# Shaping a minibinder against a Duncaniella N-acetyltransferase

The target, an N-acetyltransferase family protein from Duncaniella, or possibly one domain of it: MLGYCYAHEWKERPAYRRTFENTVYLRHGLTSHGVGRRLMETLIDACRDVGCHALIACITTENEGSRRFHRALGFREVSHFSEVGYKLGRYLDVTDMELLLCQPE

The starting binder, 84 residues long: QRRKRIMVFAFAFEDKNGKEYTILIRLEREGGRFRMRSVRSESEEIAEKVREVYQEFFEENDDDDDDDETLDEFFEAVFEALRQ

Folding the sequences together gives this model.
Amino acid sequence: MLGYCYAHEWKERPAYRRTFENTVYLRHGLTSHGVGRRLMETLIDACRDVGCHALIACITTENEGSRRFHRALGFREVSHFSEVGYKLGRYLDVTDMELLLCQPE
Amino acid sequence: QRRKRIMVFAFAFEDKNGKEYTILIRLEREGGRFRMRSVRSESEEIAEKVREVYQEFFEENDDDDDDDETLDEFFEAVFEALRQ
């Protein structure tokens, strides 16, 4: 198994039905960069086909690998939230990244 | 308050010859249940295995509504079924 990704509706309110949140898991290793790009491009196309306009990746700010990975796909960092996550007894910052899907130009 | 929920899932693996396969699954939540709208792969054997996992987790006769924990368990089961 090399990796997986998925996306679901970002928020429940009707106004946000065309924005999905994506999650990515890739096996550590050199080939995972190429596989990850192809996998996410497949996901992005599938999301576009069901009417998704924007993808949001919510990433722990310290996860520089994931931030670089999403940036390489065209995501842009759009937010920083201090101490909004809590895991293993400590608070975590979150960075949101955004990709707009349906603008050809 | 019930809502439709679309979930798109993509999974990648290599066989023993180094050939890369992708599985694309689309689920929709309807009436408290997730419904698999499509599954695609380069291998029909793999697509069939995903359908078997889906039937076990979502189409079995269970009166309870599907929830987010059920969805997480489905993805873990897909991982395990394809871990070769």

The site centres on a target strand running from Gly3 to Glu9. Beside it, a target helix presents Val35, Arg38, Leu39, Thr42, Leu43, Ala46, Cys47 and Val50. The binder's first strand pairs with the target strand through backbone hydrogen bonds, its second strand meets the helix, and its own second helix lies near the target's Met1 and Tyr4.

Every structure and binding effect here, however plausible, is computed and has not been measured. Each design is compared with the baseline, the best design up to that point.

## Pro6 and Asp79

The binder's Ile6 rests against target Phe20, and its Phe79 against target Met1 and Tyr4. Assume we put proline in place of Ile6 and aspartate in place of Phe79. Is binding predicted to drop?

Prediction: No, it stays about level. Proline still meets target Phe20, while aspartate keeps Met1 but loses Tyr4. Neither large side chain seems essential here. The baseline stays.

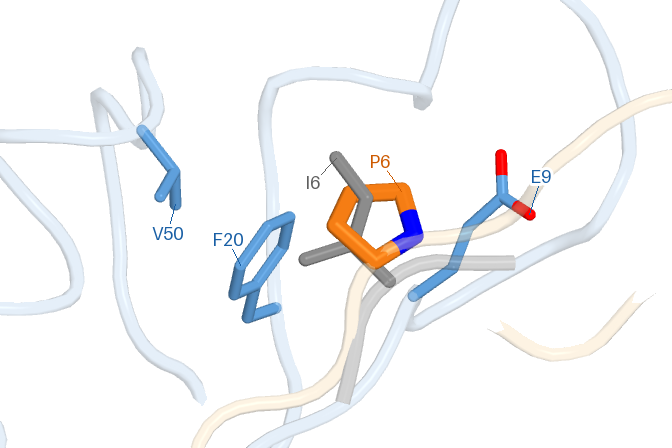
Proline in place of Ile6 near target Glu9, Phe20 and Val50, with the old side chain gray, the new one orange and target residues blue. These views use one predicted model apiece and draw its polar contacts as dashes; the description keeps to bonds found in a majority of the models.

## Pro65

Asp65 sits in an acidic binder loop, with no lasting target contact. Is a design with proline in place of Asp65 worse at binding than the baseline?

Prediction: No, it is better, and becomes the baseline. Proline makes no steady contact either, but the binder's Arg5 gains a backbone hydrogen bond to target Glu9, Ile6 reaches target Val50, and Phe75 meets target Tyr4. The effect looks indirect, perhaps through a stiffer loop.

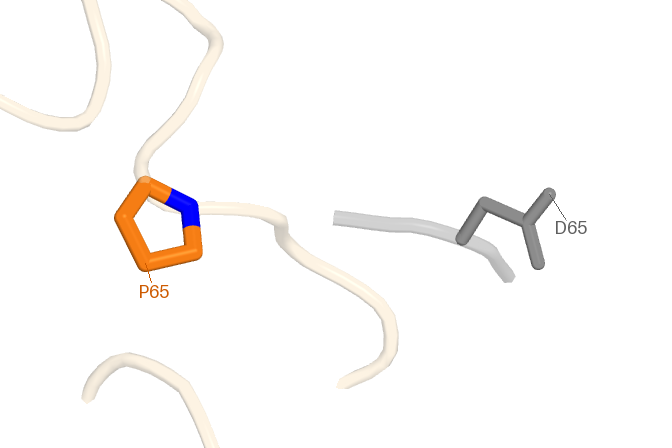
Proline in place of Asp65, with the old binder laid onto the new pose and no target residue close enough to draw.

## Asp79

The binder's Phe79 now touches only target Met1. Is binding gained or reduced with aspartate in place of Phe79?

Prediction: Neither; it is about unchanged. Aspartate keeps the contact and hydrogen-bonds to the Met1 backbone, while the binder's Arg5 loses its bond to target Glu9. These may offset each other. The baseline stays.

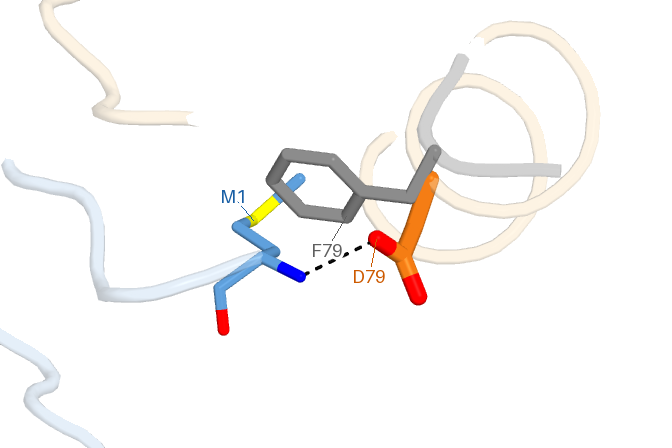
Aspartate in place of Phe79, beside target Met1.

## Pro4

Lys4, in a binder loop, touches target His8 and forms a salt bridge with target Glu12. Would proline in place of Lys4 make the binder better?

Prediction: Probably not; it looks unchanged. The salt bridge goes and the His8 contact remains, while the binder's Asp68 and Asp72 gain hydrogen bonds to target Tyr6 and Tyr4. The bridge may be worth little, or be compensated. We keep lysine.

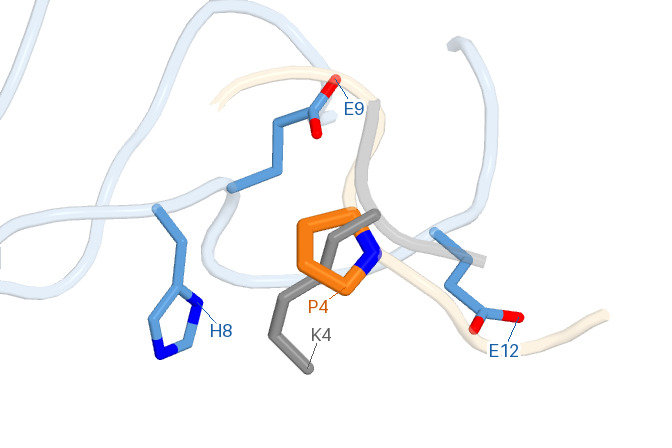
Proline in place of Lys4, near target His8, Glu9 and Glu12.

## His72 and Asp79

On the binder's second helix, Asp72 has no steady partner and Phe79 touches target Met1. Assume we introduce histidine in place of Asp72 and aspartate in place of Phe79. Is binding predicted to drop?

Prediction: No, it rises, and both changes enter the baseline. Histidine hydrogen-bonds to target Tyr4 and lies against both it and Tyr25. Asp79 again bonds to the target's Met1 backbone, and Asp68 bonds to target Tyr6. Since Asp79 alone is neutral, histidine is the likelier cause: its polar ring suits tyrosine neighbours.

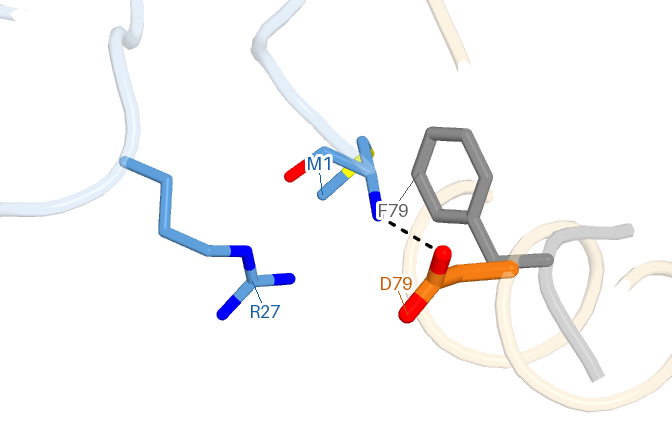
Aspartate in place of Phe79, with target Met1 and Arg27.

## Val10 and Gln11

In the binder's first strand, Ala10 pairs with the backbone of target Cys5, and Phe11 leans on target Tyr4. Is a design with valine in place of Ala10 and glutamine in place of Phe11 worse than the baseline?

Prediction: No, it is better, and we carry both forward. Valine keeps the pairing and nestles among target Cys5, Leu39, Thr42 and Leu43. Glutamine touches target Met1 and Tyr4. Valine favors strands and plausibly fills space that alanine leaves empty, though neither change is tested alone.

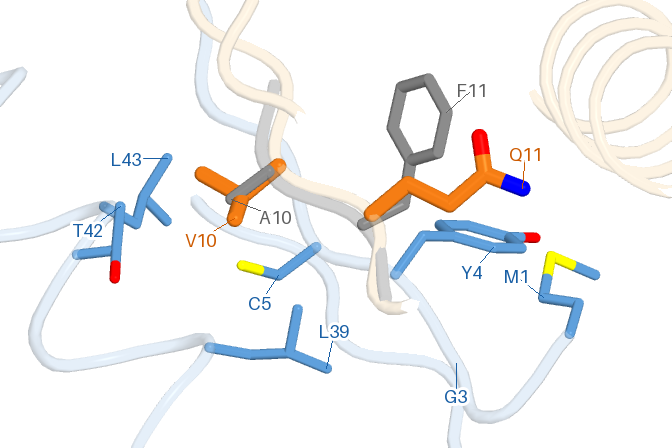
Valine in place of Ala10 and glutamine in place of Phe11, among target Met1, Gly3, Tyr4, Cys5, Leu39, Thr42 and Leu43.

## Ser6 and Gln75

The binder's Ile6 touches target Phe20 and Val50, and its Phe75 covers target Met1, Tyr4 and Tyr6. Is binding gained or reduced with serine in place of Ile6 and glutamine in place of Phe75?

Prediction: Reduced, so the baseline stays. Serine loses target Val50, glutamine loses target Tyr6, and the binder's Glu76 loses its salt bridge with target Arg27. Trading nonpolar side chains for polar ones probably weakens the packing, but either change could be responsible.

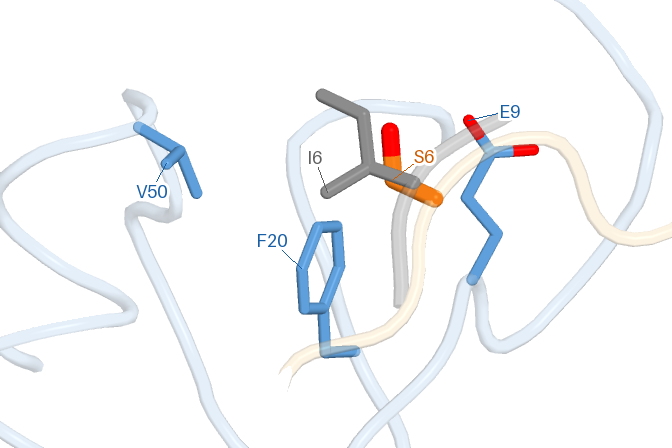
Serine in place of Ile6, near target Glu9, Phe20 and Val50.

## Leu8 and Ile68

The binder's Val8 pairs with target Ala7 and touches Leu43 and Cys47, while its Asp68 hydrogen-bonds to target Tyr6. Would leucine in place of Val8 and isoleucine in place of Asp68 make the binder better?

Prediction: Probably not; it looks worse, and neither is kept. Leucine trades target Leu43 for Ala46, and isoleucine touches target Tyr6 without a hydrogen bond. The shifted fit or the missing bond could explain the decline.

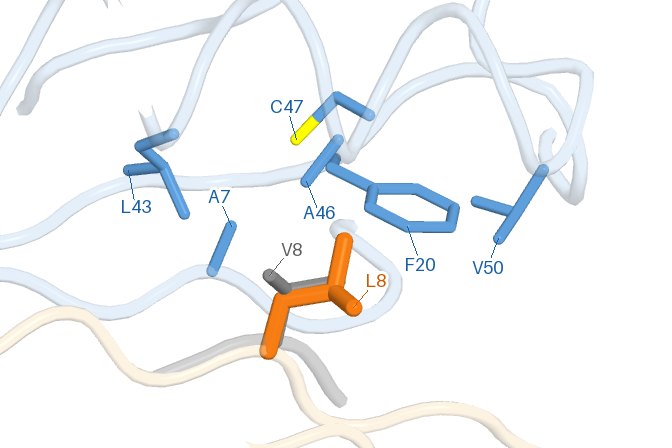
Leucine in place of Val8, near target Ala7, Phe20, Leu43, Ala46, Cys47 and Val50.

## Tyr14

Glu14, in the binder's first strand, touches target Leu2. Assume we introduce tyrosine in place of Glu14. Is binding predicted to drop?

Prediction: Yes, it drops, and the baseline stays. Tyrosine touches the same Leu2 and finds no new partner. The contacts do not explain the loss.

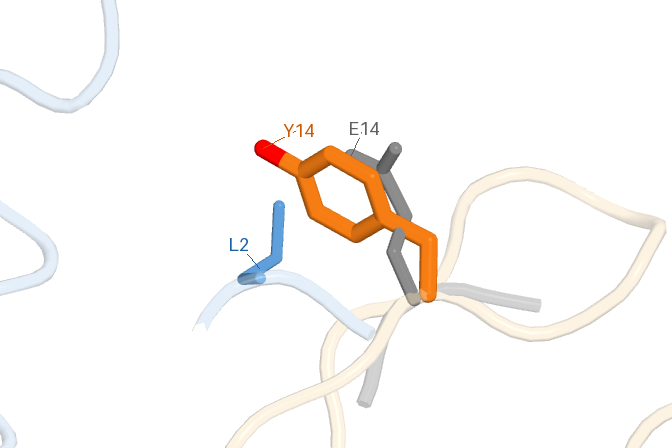
Tyrosine in place of Glu14, beside target Leu2.

## Ser12, Arg20, Tyr26 and Glu79

The binder's Ala12 pairs with target Leu2 and Gly3, and its Glu20 forms a salt bridge with target Arg38. Its Arg26 touches target Val50, and its Asp79 bonds to target Met1. Take serine in place of Ala12, arginine in place of Glu20, tyrosine in place of Arg26 and glutamate in place of Asp79. Is this design worse than the baseline?

Prediction: Yes, it is worse, and is set aside. Serine loses the backbone bond to target Leu2, and arginine puts a positive charge beside target Arg38. These costs may outweigh tyrosine's new contact with target Ala46 and glutamate's salt bridge with target Arg27.

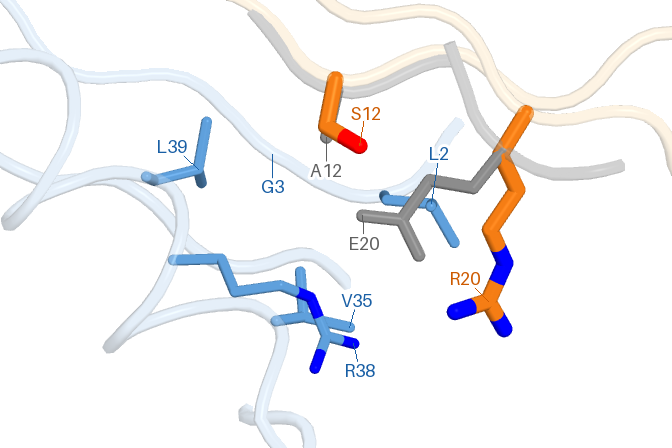
Serine in place of Ala12 and arginine in place of Glu20, near target Leu2, Gly3, Val35, Arg38 and Leu39.

## Met4, Trp10, Lys24 and Gly83

The binder's Lys4 touches target His8, Glu9 and Glu12, and its Val10 sits between the target's strand and helix. Its Leu24 meets target Ala46, and its Arg83 grazes target Met1. Is binding gained or reduced with methionine in place of Lys4, tryptophan in place of Val10, lysine in place of Leu24 and glycine in place of Arg83?

Prediction: Greatly reduced, so none is kept. Tryptophan loses the backbone pairing with target Cys5 and all of valine's packing, touching only target Tyr4. Lysine shifts to target Thr42, and the binder's Ile6 and Met7 lose contacts too. An oversized ring disrupting the strand pairing is a likely cause, though the other changes may contribute.

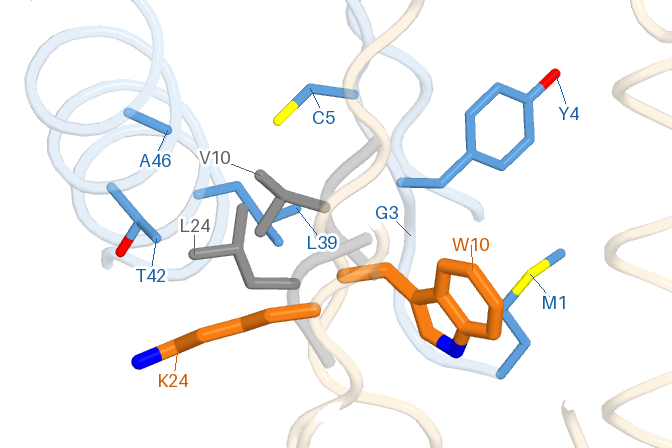
Tryptophan in place of Val10 and lysine in place of Leu24, near target Met1, Gly3, Tyr4, Cys5, Leu39, Thr42 and Ala46.

## Ile8

The binder's Val8 pairs with target Ala7 and touches Leu43 and Cys47. Would isoleucine in place of Val8 make the binder better?

Prediction: Probably not; it looks unchanged. Isoleucine keeps target Ala7 and Leu43 but loses Cys47. Both side chains branch next to the backbone, which may make them interchangeable here. The baseline stays.

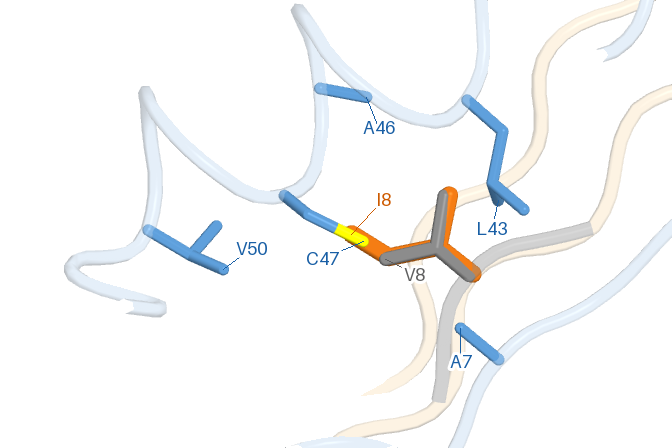
Isoleucine in place of Val8, near target Ala7, Leu43, Ala46, Cys47 and Val50.

## Ile8, Ile12, Tyr14 and Ile71

Besides those Val8 contacts, the binder's Ala12 touches target Leu2 and Leu39, Glu14 touches target Leu2, and Leu71 touches target Tyr6. Assume we put isoleucine in place of each of Val8, Ala12 and Leu71, and tyrosine in place of Glu14. Is binding predicted to drop?

Prediction: No, it rises, and all four join the baseline. Ile12 gives up the backbone bond to target Leu2, keeps the one to Gly3, and lies against Arg38 and Leu39. Tyr14 now reaches target Met1 and Val35 and hydrogen-bonds to Arg38. Ile71 keeps target Tyr6.

Alone, Ile8 is neutral and Tyr14 unfavorable, so context seems to matter. Perhaps Ile12 helps the tyrosine reach the target helix, but no design isolates that effect.

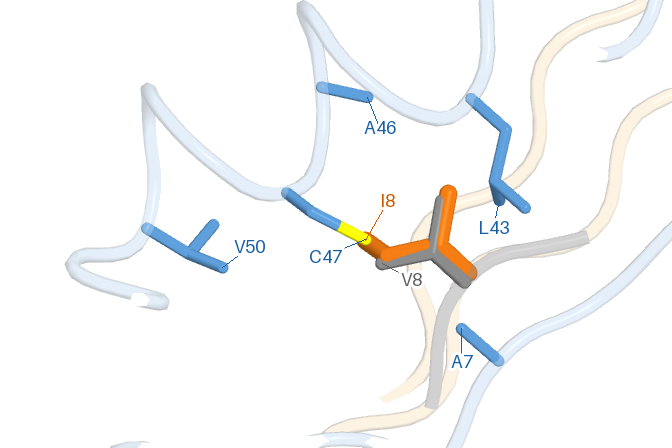
Isoleucine in place of Val8 in the combined design, near target Ala7, Leu43, Ala46, Cys47 and Val50.

## Lys5 and Tyr75

The binder's Arg5 brushes target Glu9, and its Phe75 rests on target Tyr4. Is a design with lysine in place of Arg5 and tyrosine in place of Phe75 worse than the baseline?

Prediction: Yes, it is worse, and neither is kept. Lysine remains peripheral. Tyrosine hydrogen-bonds to the backbone of target Cys5, but the binder's Ile12 loses its pairing with target Gly3. Accommodating the hydroxyl may disturb the paired strands.

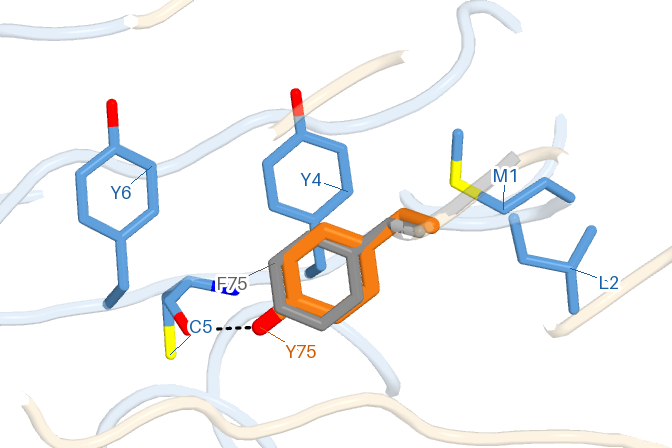
Tyrosine in place of Phe75, near target Met1, Leu2, Tyr4, Cys5 and Tyr6.

## Leu9

Phe9, in the binder's first strand, lies against target Tyr6. Is binding gained or reduced with leucine in place of Phe9?

Prediction: Neither; it is about unchanged. Leucine keeps that contact, and the binder's Met7 joins it, suggesting that an aromatic ring is not required. The baseline stays.

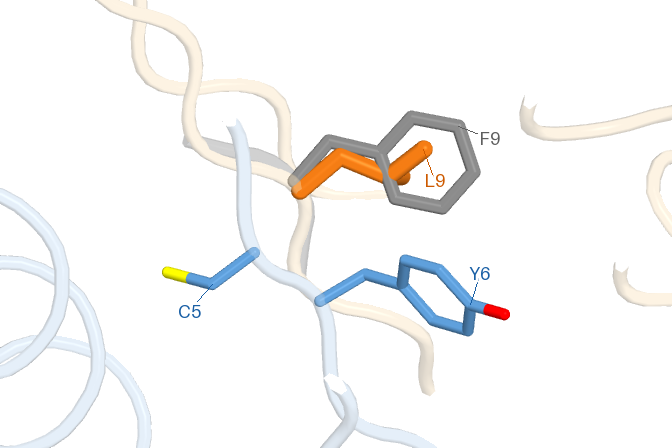
Leucine in place of Phe9, beside target Cys5 and Tyr6.

## Tyr12 and Leu71

The binder's Ile12 pairs with target Gly3 and touches Arg38 and Leu39, while its Ile71 touches target Tyr6. Would tyrosine in place of Ile12 and leucine in place of Ile71 make the binder better?

Prediction: Probably not; it looks worse, so the baseline stays. Tyr12 reaches target Val35 and the Arg38 backbone but loses the Gly3 pairing, and the binder's Tyr14 loses its bond to Arg38. Leucine keeps target Tyr6. The ring may be too bulky, though it is not tested alone.

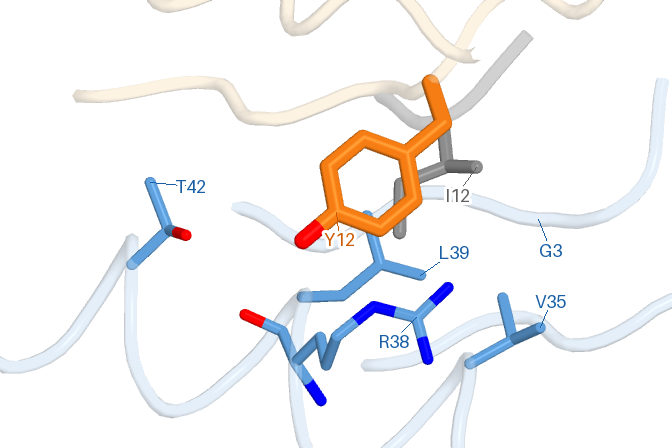
Tyrosine in place of Ile12, near target Gly3, Val35, Arg38, Leu39 and Thr42.

## Leu20 and Glu68

The binder's Glu20 forms a salt bridge with target Arg38, and its Asp68 hydrogen-bonds to target Tyr6. Assume we introduce leucine in place of Glu20 and glutamate in place of Asp68. Is binding predicted to drop?

Prediction: No, it stays about level. Leucine still lies against target Arg38, while glutamate only skims Tyr6. The binder's Thr22 gains a hydrogen bond to Arg38 as Tyr14 loses one, and also meets target Thr42, which may compensate. The baseline stays.

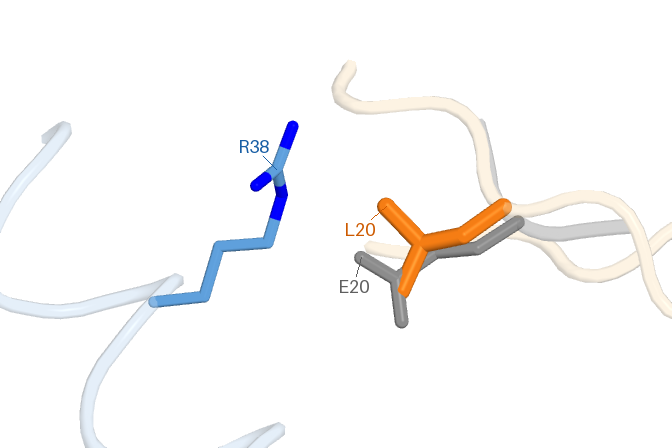
Leucine in place of Glu20, beside target Arg38.

## What this target wants

The best design carries Ile8, Val10, Gln11, Ile12, Tyr14, Pro65, Ile71, His72 and Asp79. It is predicted to bind far better than the starting binder, with a confidently modelled interface.

Its sequence: QRRKRIMIFVQIFYDKNGKEYTILIRLEREGGRFRMRSVRSESEEIAEKVREVYQEFFEENDDDPDDDETIHEFFEAVDEALRQ

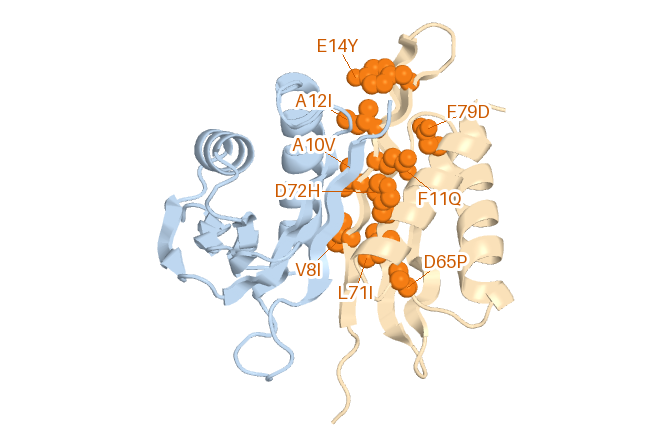
The final complex, with the target pale blue, the binder pale orange and the side chains that differ from the start as orange spheres.

Above all, the predictions favor an intact strand pairing, from binder positions 8, 10 and 12 to target Ala7, Cys5 and Gly3. Branched nonpolar side chains suit these positions, facing the target helix around Leu39 and Leu43: valine or isoleucine at 8, valine at 10 and isoleucine at 12. Designs with large rings at 10 or 12 lose pairing and are predicted to bind worse.

Around target Tyr4, Tyr6 and Tyr25, the predictions favor histidine at binder position 72, phenylalanine at 75 and a nonpolar residue at 9. Near target Arg38, they accept glutamate or leucine at binder position 20 and suggest avoiding a positive charge, while tyrosine at 14 is favored only together with other changes. Proline at 65 appears to help from outside the interface. Extra hydrogen bonds look like a poor bargain when they cost backbone pairing.